# Mutations at the interface of a nanobody and a Tox-REase-5 domain protein

The target is a Tox-REase-5 domain-containing protein from Sphingomonas.

Target sequence: MPPWKQYNDTAPGAQPGYALALTLTLPDGSQQEVRFDGIEGDYVIDRKWSIVDSACGREQAFRQSAVLEQQRLFATWEVPSQQQKTRAVHFLKKLGIRNIKVRMVAP

Starting nanobody, numbered sequentially along the chain: QVQLQESGGGLVQAGGSLRLSCKASGIILDRFGTTWYRQAPGKERELVALIIGVNNTNTVDSVKGRFTISRDNVQNTVYLEMNNLKPEDTAVYYCNAKKAREGLNYWGQGTQVTVSS

Predicted starting complex, target first:
Amino acid sequence: MPPWKQYNDTAPGAQPGYALALTLTLPDGSQQEVRFDGIEGDYVIDRKWSIVDSACGREQAFRQSAVLEQQRLFATWEVPSQQQKTRAVHFLKKLGIRNIKVRMVAP
Amino acid sequence: QVQLQESGGGLVQAGGSLRLSCKASGIILDRFGTTWYRQAPGKERELVALIIGVNNTNTVDSVKGRFTISRDNVQNTVYLEMNNLKPEDTAVYYCNAKKAREGLNYWGQGTQVTVSS
């Protein structure tokens, strides 16, 4: 098992066979599912083994931020180290995303 | 003070239906993640269904298609509609409202559901 999958699967509220998905409604009225690793009451959790500033990563972050706004929710990115936390904070700040917080949770 | 009051449990024949209610006072449920749990004798408490955000719902596979969670924000009440009930659904059902970012976590006292064969 890859380390990132074990880390993601142990997020709070993560359960095999129980997928947490929020529905994003696009301006044209179509809907997309945005998946998260876990849930803690009034916020959702996504675990990020590492932070890479890529087109895919930026697109995912924007979709997550958009669905959180529509649903009046917040998310926490949980990362395994202080180094990854620093990267995640800078990444989200550069994108102007304010509804996703970052927390370090060691593996 | 904060209270969650479950109601609607009871004895029902297999194949029957019940609607559980979780009425809240002292908090506004649409700002919380609200979850129904159940606990059968000798078993661990298990998640059944949740509702979060505007209207995002999820149910566990064993009750999918039979149970539906919903929220009425005017009544400040979360419902669990249970259809096609089976004996294995027999349990005490608990309502939980959680707002983890504020350290808030409330439980009701539970309501018994008994499904006879």
């Amino acid at each position: 098992m890859p380390p990132w999958k074990q880390y993601n699967d142990t997020a709070p509220g993560a359960q095999p066979g129980y997928a947490l998905a929020l529905t994003l409604t696009l301006p044209d009225g179509s809907q997309q599912e945005v998946r998260f690793d876990g849930i803690e009451g009034d916020y959702v959790i996504d675990r990020k083994w590492s932070i890479v500033d890529s087109a895919c990563g930026r697109e995912q972050a924007f979709r997550q931020s958009a669905v959180l706004e529509q649903q009046r929710l917040f998310a926490t990115w949980e990362v395994p180290s202080q180094q990854q936390k620093t990267r995640a904070v800078h990444f989200l700040k550069k994108l102007g995303i304010r509804n996703i917080k970052v927390r370090m949770v060691a593996p | 003070q904060v209270q969650l009051q479950e109601s609607g449990g009871g004895l029902v024949q297999a194949g029957g239906s019940l609607r559980l209610s979780c009425k809240a006072s002292g908090i506004i449920l649409d700002r919380f993640g609200t979850t129904w749990y159940r606990q059968a004798p000798g078993k661990e408490r298990e998640l059944v269904a949740l509702i979060i955000g505007v209207n995002n719902t999820n149910t566990v596979d064993s009750v999918k298609g039979r149970f539906t969670i919903s929220r009425d924000n005017v009544q400040n009440t979360v419902y669990l509609e249970m259809n096609n009930l089976k004996p294995e659904d027999t349990a005490v059902y608990y309502c939980n409202a959680k707002k983890a970012r504020e350290g808030l976590n409330y439980w009701g006292q539970g309501t018994q559901v008994t499904v006879s064969s």

All structures and outcomes here come from computation, and none from measurement.

## The CDR2 tip and CDR3

Step 1 introduces V54Y and N56I into CDR2. Binder V54 makes backbone hydrogen bonds with target Q71, while N56 lies against target L22 and also hydrogen-bonds to Q71. After these mutations, predicted affinity is level with that of the starting design, which remains the incumbent. Y54 only grazes target Q71 and R72, and I56 touches L22 and Q71 without a hydrogen bond. Added hydrophobic contact may offset the lost bonds.

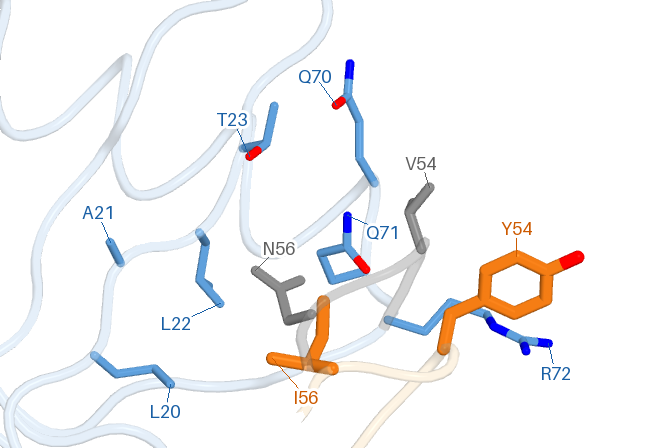
N56I and V54Y near target L22, Q71 and R72, with old side chains gray, new ones orange and target residues blue. In every panel, a dashed line is a polar contact in that particular model; the text counts only contacts that most of the models share.

Step 2 makes K98R, K99R and R101S in CDR3. Binder K98 forms a salt bridge with target E40, K99 touches target D42, and R101 rests on target Y43 and F74. Given these mutations, the binder is expected to bind about as well as before, and they are not kept. R98 preserves the salt bridge, R99 draws back from D42, and S101 trades F74 for an added hydrogen bond to D42. These exchanges appear to balance.

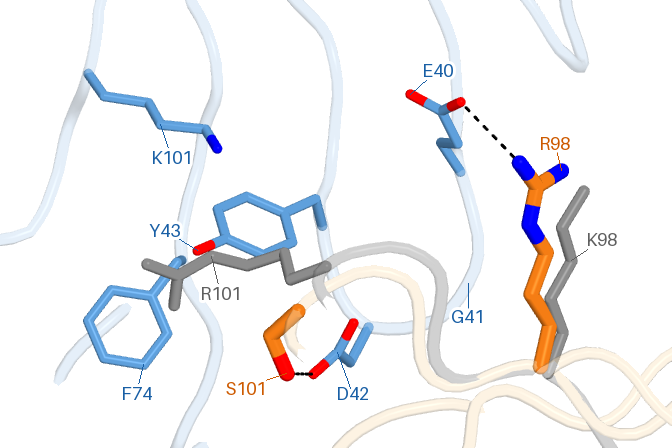
R101S and K98R beside target E40, D42, Y43 and F74.

## CDR1 and the CDR2 strand

Step 3 combines G33I, G53L and V54I. Binder G33 sits at the edge of target G41 and D42, G53 skims target Q71 to L73, and V54 bonds to Q71. The predicted effect is reduced binding, so the incumbent stays. The variant cannot be placed reliably on the target, leaving no contacts to interpret. Bulky replacements for glycine could crowd the interface or distort the loops.

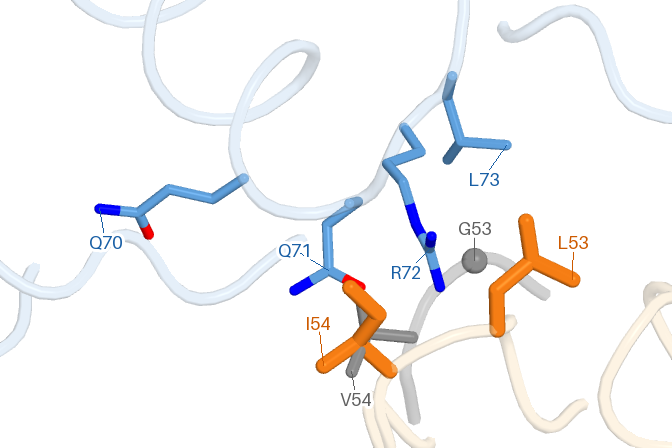
V54I and G53L beside target Q70 to L73.

Step 4 tests R31L, I52R and N55D. Binder I52 nestles against target I39 and L73, whereas R31 and N55 only brush target D42 and Q71, respectively. With these changes, the binder shows a large loss in predicted affinity, and they are dropped. No dependable binding mode emerges. A charge facing the hydrophobic I39 and L73 is a plausible cause, although this step does not isolate it.

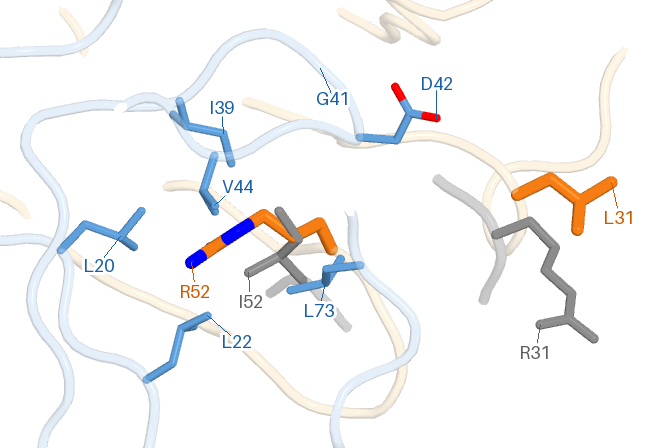
I52R and R31L with target I39, D42 and L73.

## CDR3 at target Y43

Step 5 makes R101F alone. The binder's arginine lies on target Y43 and F74, with a backbone hydrogen bond to target D42. With phenylalanine here, the binder is expected to bind much the same, and the incumbent is unchanged. F101 keeps Y43 and F74 and reaches the target's K101, but loses the D42 bond. The ring seems to stand in for the arginine's aliphatic stem, suggesting that the charge is dispensable.

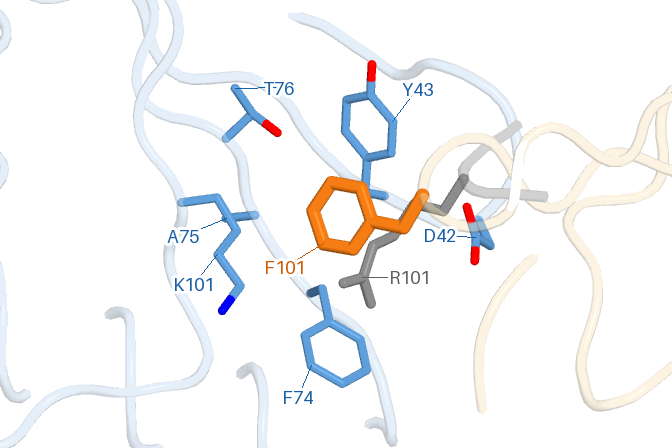
Binder R101F with target D42, Y43, F74 and K101.

## CDR2 at target I39 and L73

Step 6 makes the single mutation I52K, replacing the isoleucine that contacts target I39 and L73. The prediction is sharply reduced binding, and I52 is retained. The model finds no trustworthy arrangement of the complex. Together with step 4, this suggests that the patch cannot accommodate a long, positively charged side chain, which is costly to remove from water without a partner.

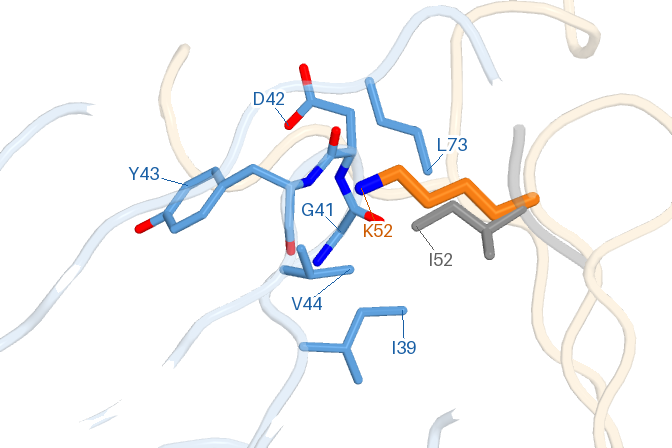
I52K laid onto the earlier design's pose, near target I39, V44 and L73.

Step 7 combines L50V, G53D and V54I. Binder L50 touches target I39, G53 lies just off target Q71 to L73, and V54 bonds to Q71. After these mutations, computed affinity falls far below that of the incumbent, which stays. The binder's placement is again uncertain. This step shares V54I and the loss of G53 with step 3. Since position 54 tolerates tyrosine in step 1, replacing the glycine is the likelier problem, though neither change is tested alone.

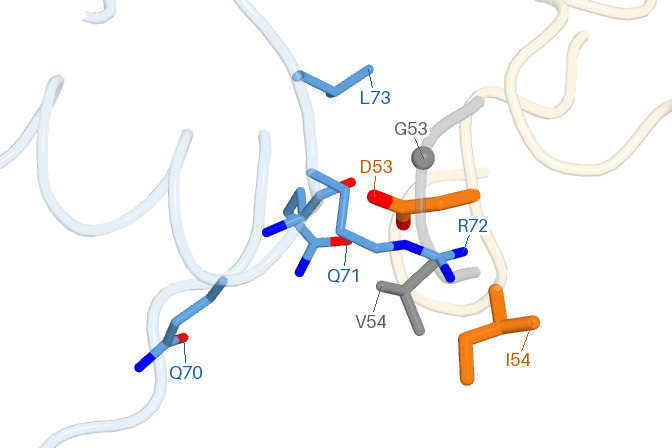
V54I and G53D laid onto the earlier design's pose, beside target Q70 to L73.

## CDR3 at target E40 to Y43

Step 8 makes A100G. The binder's alanine touches target E40 and Y43, and its backbone hydrogen-bonds to target D42. Given this mutation, the binder is expected to bind better, and the variant becomes the incumbent.

G100 keeps only the D42 bond, and the gains appear elsewhere. Binder N55 now hydrogen-bonds to target Q71, N56 bonds to the backbone of target A21, and R101 forms salt bridges with target E40 and E78. Target R72 loses both its salt bridge with binder D30 and its unfavorable closeness to binder R71. A smaller, more flexible residue in CDR3 may let CDR2 settle more snugly.

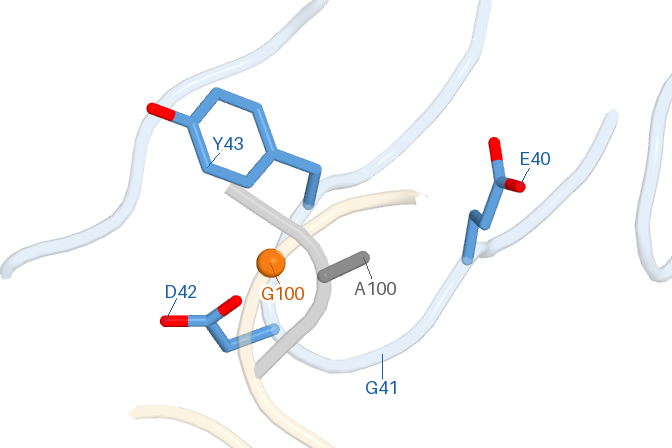
A100G beside target E40, G41, D42 and Y43.

## CDR2 along target Y18 to T23 and Q71

Step 9 adds L50D and G53L to the new incumbent. Binder L50 leans on target I39, and G53 has marginal contact with target Q71 and L73. The predicted result is weaker binding, and neither is kept. L53 reaches L73, but D50 leaves I39 and only grazes target Y18. Binder V54 and N55 also lose backbone hydrogen bonds to Q71. The leucine may displace the CDR2 tip, and aspartate is a poor match for hydrophobic I39.

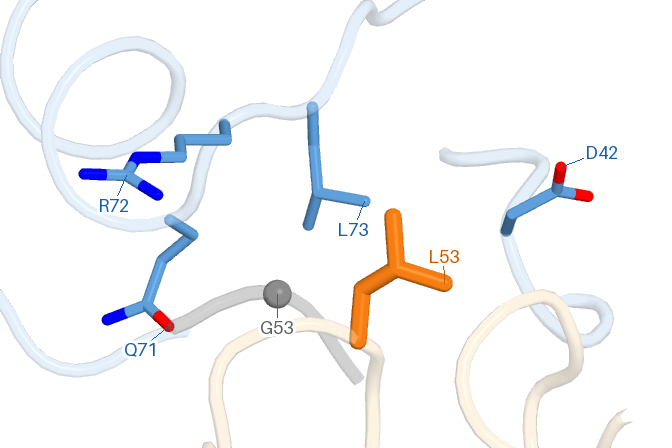
G53L with target D42, Q71, R72 and L73.

Step 10 makes N58F, T59I and K98S. Binder N58 touches target Y18 and hydrogen-bonds to the backbone of target A21. The backbone of binder T59 bonds to Y18, and K98 contacts target G41. After these mutations, modelled affinity drops steeply, and the incumbent stands. F58 turns to target Q15, I59 has no lasting contact, and S98 scarcely reaches G41. Binder N56 also loses bonds to target A21 and Q71, so disruption of the CDR2 hydrogen-bond network probably contributes.

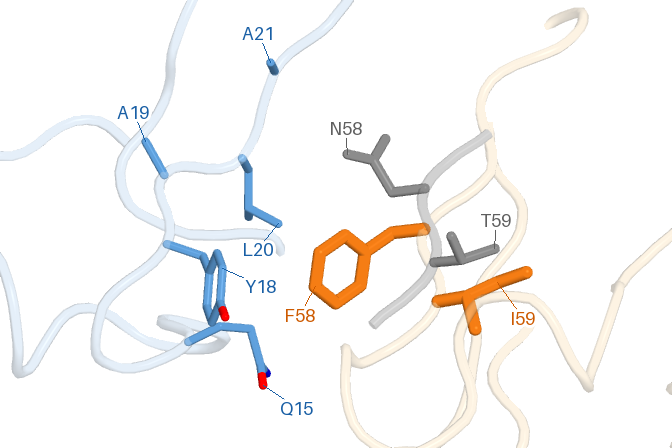
N58F and T59I near target Q15, Y18 and A21.

Step 11 pairs N58H with E102T. Binder N58 engages target Y18 and A21, while E102 has no persistent partner on the target. With this pair, the binder is expected to bind less well, and both are discarded. H58 touches target Y18 and L20, but neither it nor binder N56 bonds to the A21 backbone. T102 remains unengaged. As in step 10, a ring at position 58 seems to suit this backbone less well than a small amide.

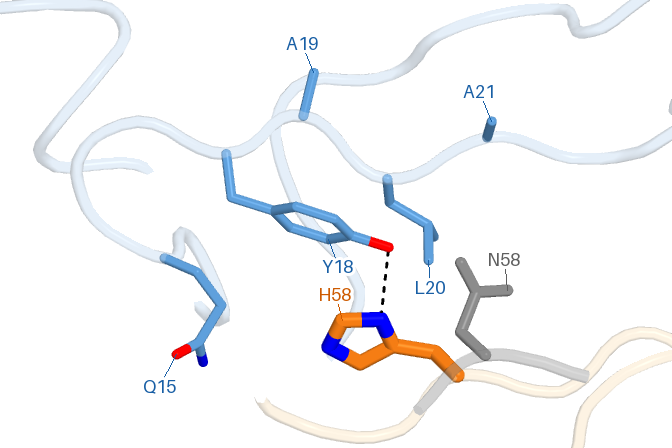
N58H beside target Y18, L20 and A21.

Step 12 introduces N56W and K98H. Binder N56 touches target L22 and hydrogen-bonds with target A21, T23 and Q71, and K98 meets target G41. The computed verdict is reduced binding, leaving the incumbent in place. W56 covers target L20 and L22 and keeps only the A21 bond, while H98 touches target E40 and G41. The binder shifts, separating its L50 from target I39 and breaking the bonds from its N55 to Q71. Tryptophan may be too large for the previous fit.

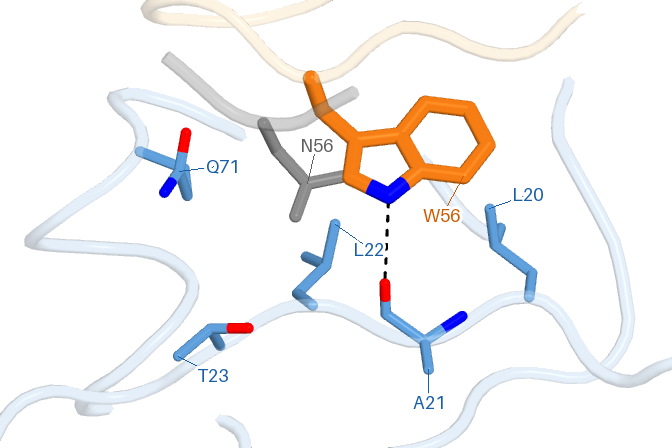
N56W with target L20 to T23 and Q71.

Step 13 combines V54G, N56S and R101F. Binder V54 rests on target Q71 and R72, N56 links target A21 and T23 with Q71, and R101 pairs with target E40 and E78. After these mutations, the binder shows a large predicted loss in affinity, and the set is rejected. G54 keeps a backbone bond to Q71 but loses the valine's packing, S56 bonds only to Q71, and F101 meets target D42 and Y43 without the salt bridges. Glycine may loosen the CDR2 tip, but its share cannot be separated.

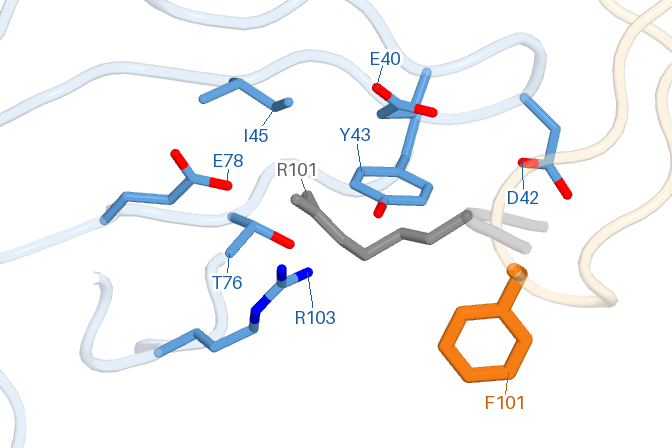
R101F among target E40, D42, Y43, E78 and R103.

Step 14 makes L50I alone, at the binder leucine that contacts target I39. Given this isomer, the binder is expected to bind worse, so L50 stays. I50 still touches I39, but binder N56 loses hydrogen bonds to target T23 and Q71, and N58 loses its bond to target A21. Branching closer to the backbone may nudge CDR2 out of alignment.

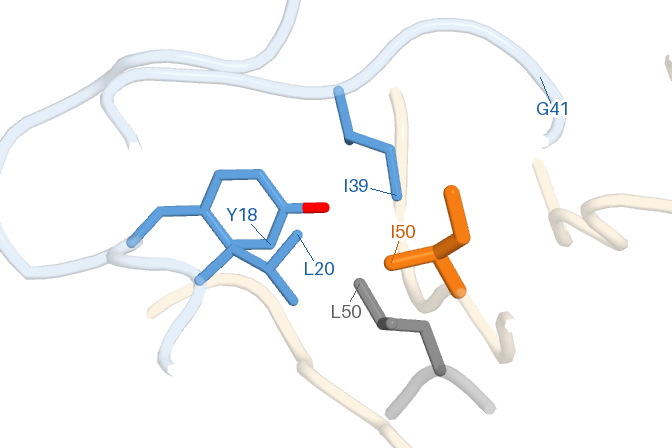
L50I with target Y18, L20, I39 and G41.

## The CDR loops at target T23 and E40 to Y43

Step 15 makes N56S, K98R and K99R. Binder N56 bonds to target A21, T23 and Q71, while K98 and K99 touch target G41 and D42, respectively. The prediction is enhanced binding, and this variant becomes the incumbent.

S56 touches target L22 and hydrogen-bonds to Q71 and the T23 backbone. R98 gains a salt bridge with target E40 as binder R101 loses its own, and R99 stays on D42. Serine's compact fit and the new bridge may both help. Context evidently matters, since the arginines also occur in the neutral step 2 and the serine in the unfavorable step 13, where V54 is missing.

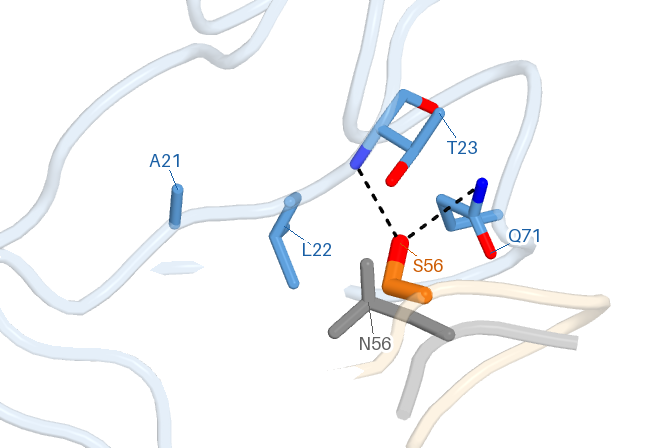
N56S with target A21, L22, T23 and Q71.

Step 16 pairs G33T with R101F. Binder G33 hardly contacts target G41 and D42, and R101 now lies against target Y43 and the like-charged R103. After these mutations, the binder gains predicted affinity over the incumbent, and both are kept.

T33 hydrogen-bonds to the G41 backbone, and F101 sits against target E40, Y43 and R103. Binder L47 and V60 come onto target Y18, and I52 takes over from L50 at target I39. Threonine offers a hydroxyl that the isoleucine of step 3 lacks, and phenylalanine may relieve a repulsion absent in step 5. Either could account for the gain.

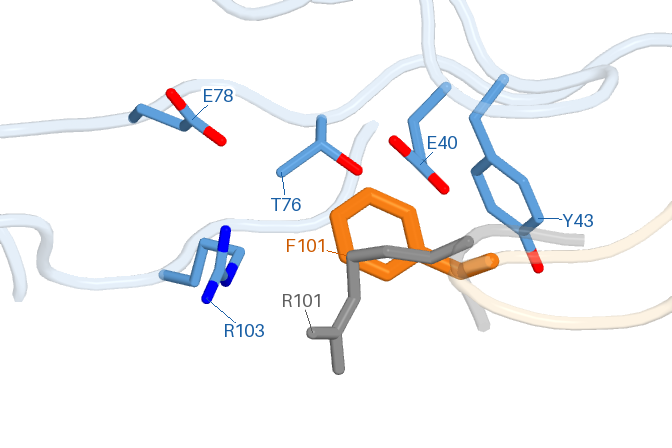
R101F with target E40, Y43, T76, E78 and R103.

## The whole interface

The best design carries G33T, N56S, K98R, K99R, A100G and R101F. It is predicted to bind far better than the starting nanobody, and its interface is modelled with confidence.

Final sequence: QVQLQESGGGLVQAGGSLRLSCKASGIILDRFTTTWYRQAPGKERELVALIIGVNSTNTVDSVKGRFTISRDNVQNTVYLEMNNLKPEDTAVYYCNARRGFEGLNYWGQGTQVTVSS

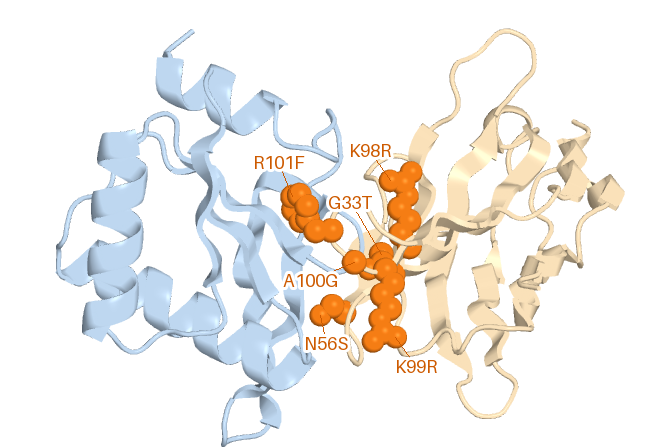
The final complex, with the target pale blue, the binder pale orange and side chains that differ from the start as orange spheres.

The predictions favor a binder anchored by CDR2, with hydrophobic I52 against target I39 and L73, and leucine at position 50. Binder V54 and N55 hold target Q71 through hydrogen bonds, while small polar residues at 56 and 58 engage the target backbone at T23 and A21. Binder L47, L50 and V60 gather around target Y18.

Along target E40 to Y43, the predictions favor glycine at binder position 100 and, as a pair, threonine at 33 and phenylalanine at 101. The arginines at 98 and 99 are less firmly supported, since neither is among the final design's main contacts. The models disfavor positive charge at 52 and isoleucine at 50. On the weaker evidence of combined mutations, they also argue against replacing G53 and against aspartate at 50, glycine at 54, tryptophan at 56 and aromatic rings at 58.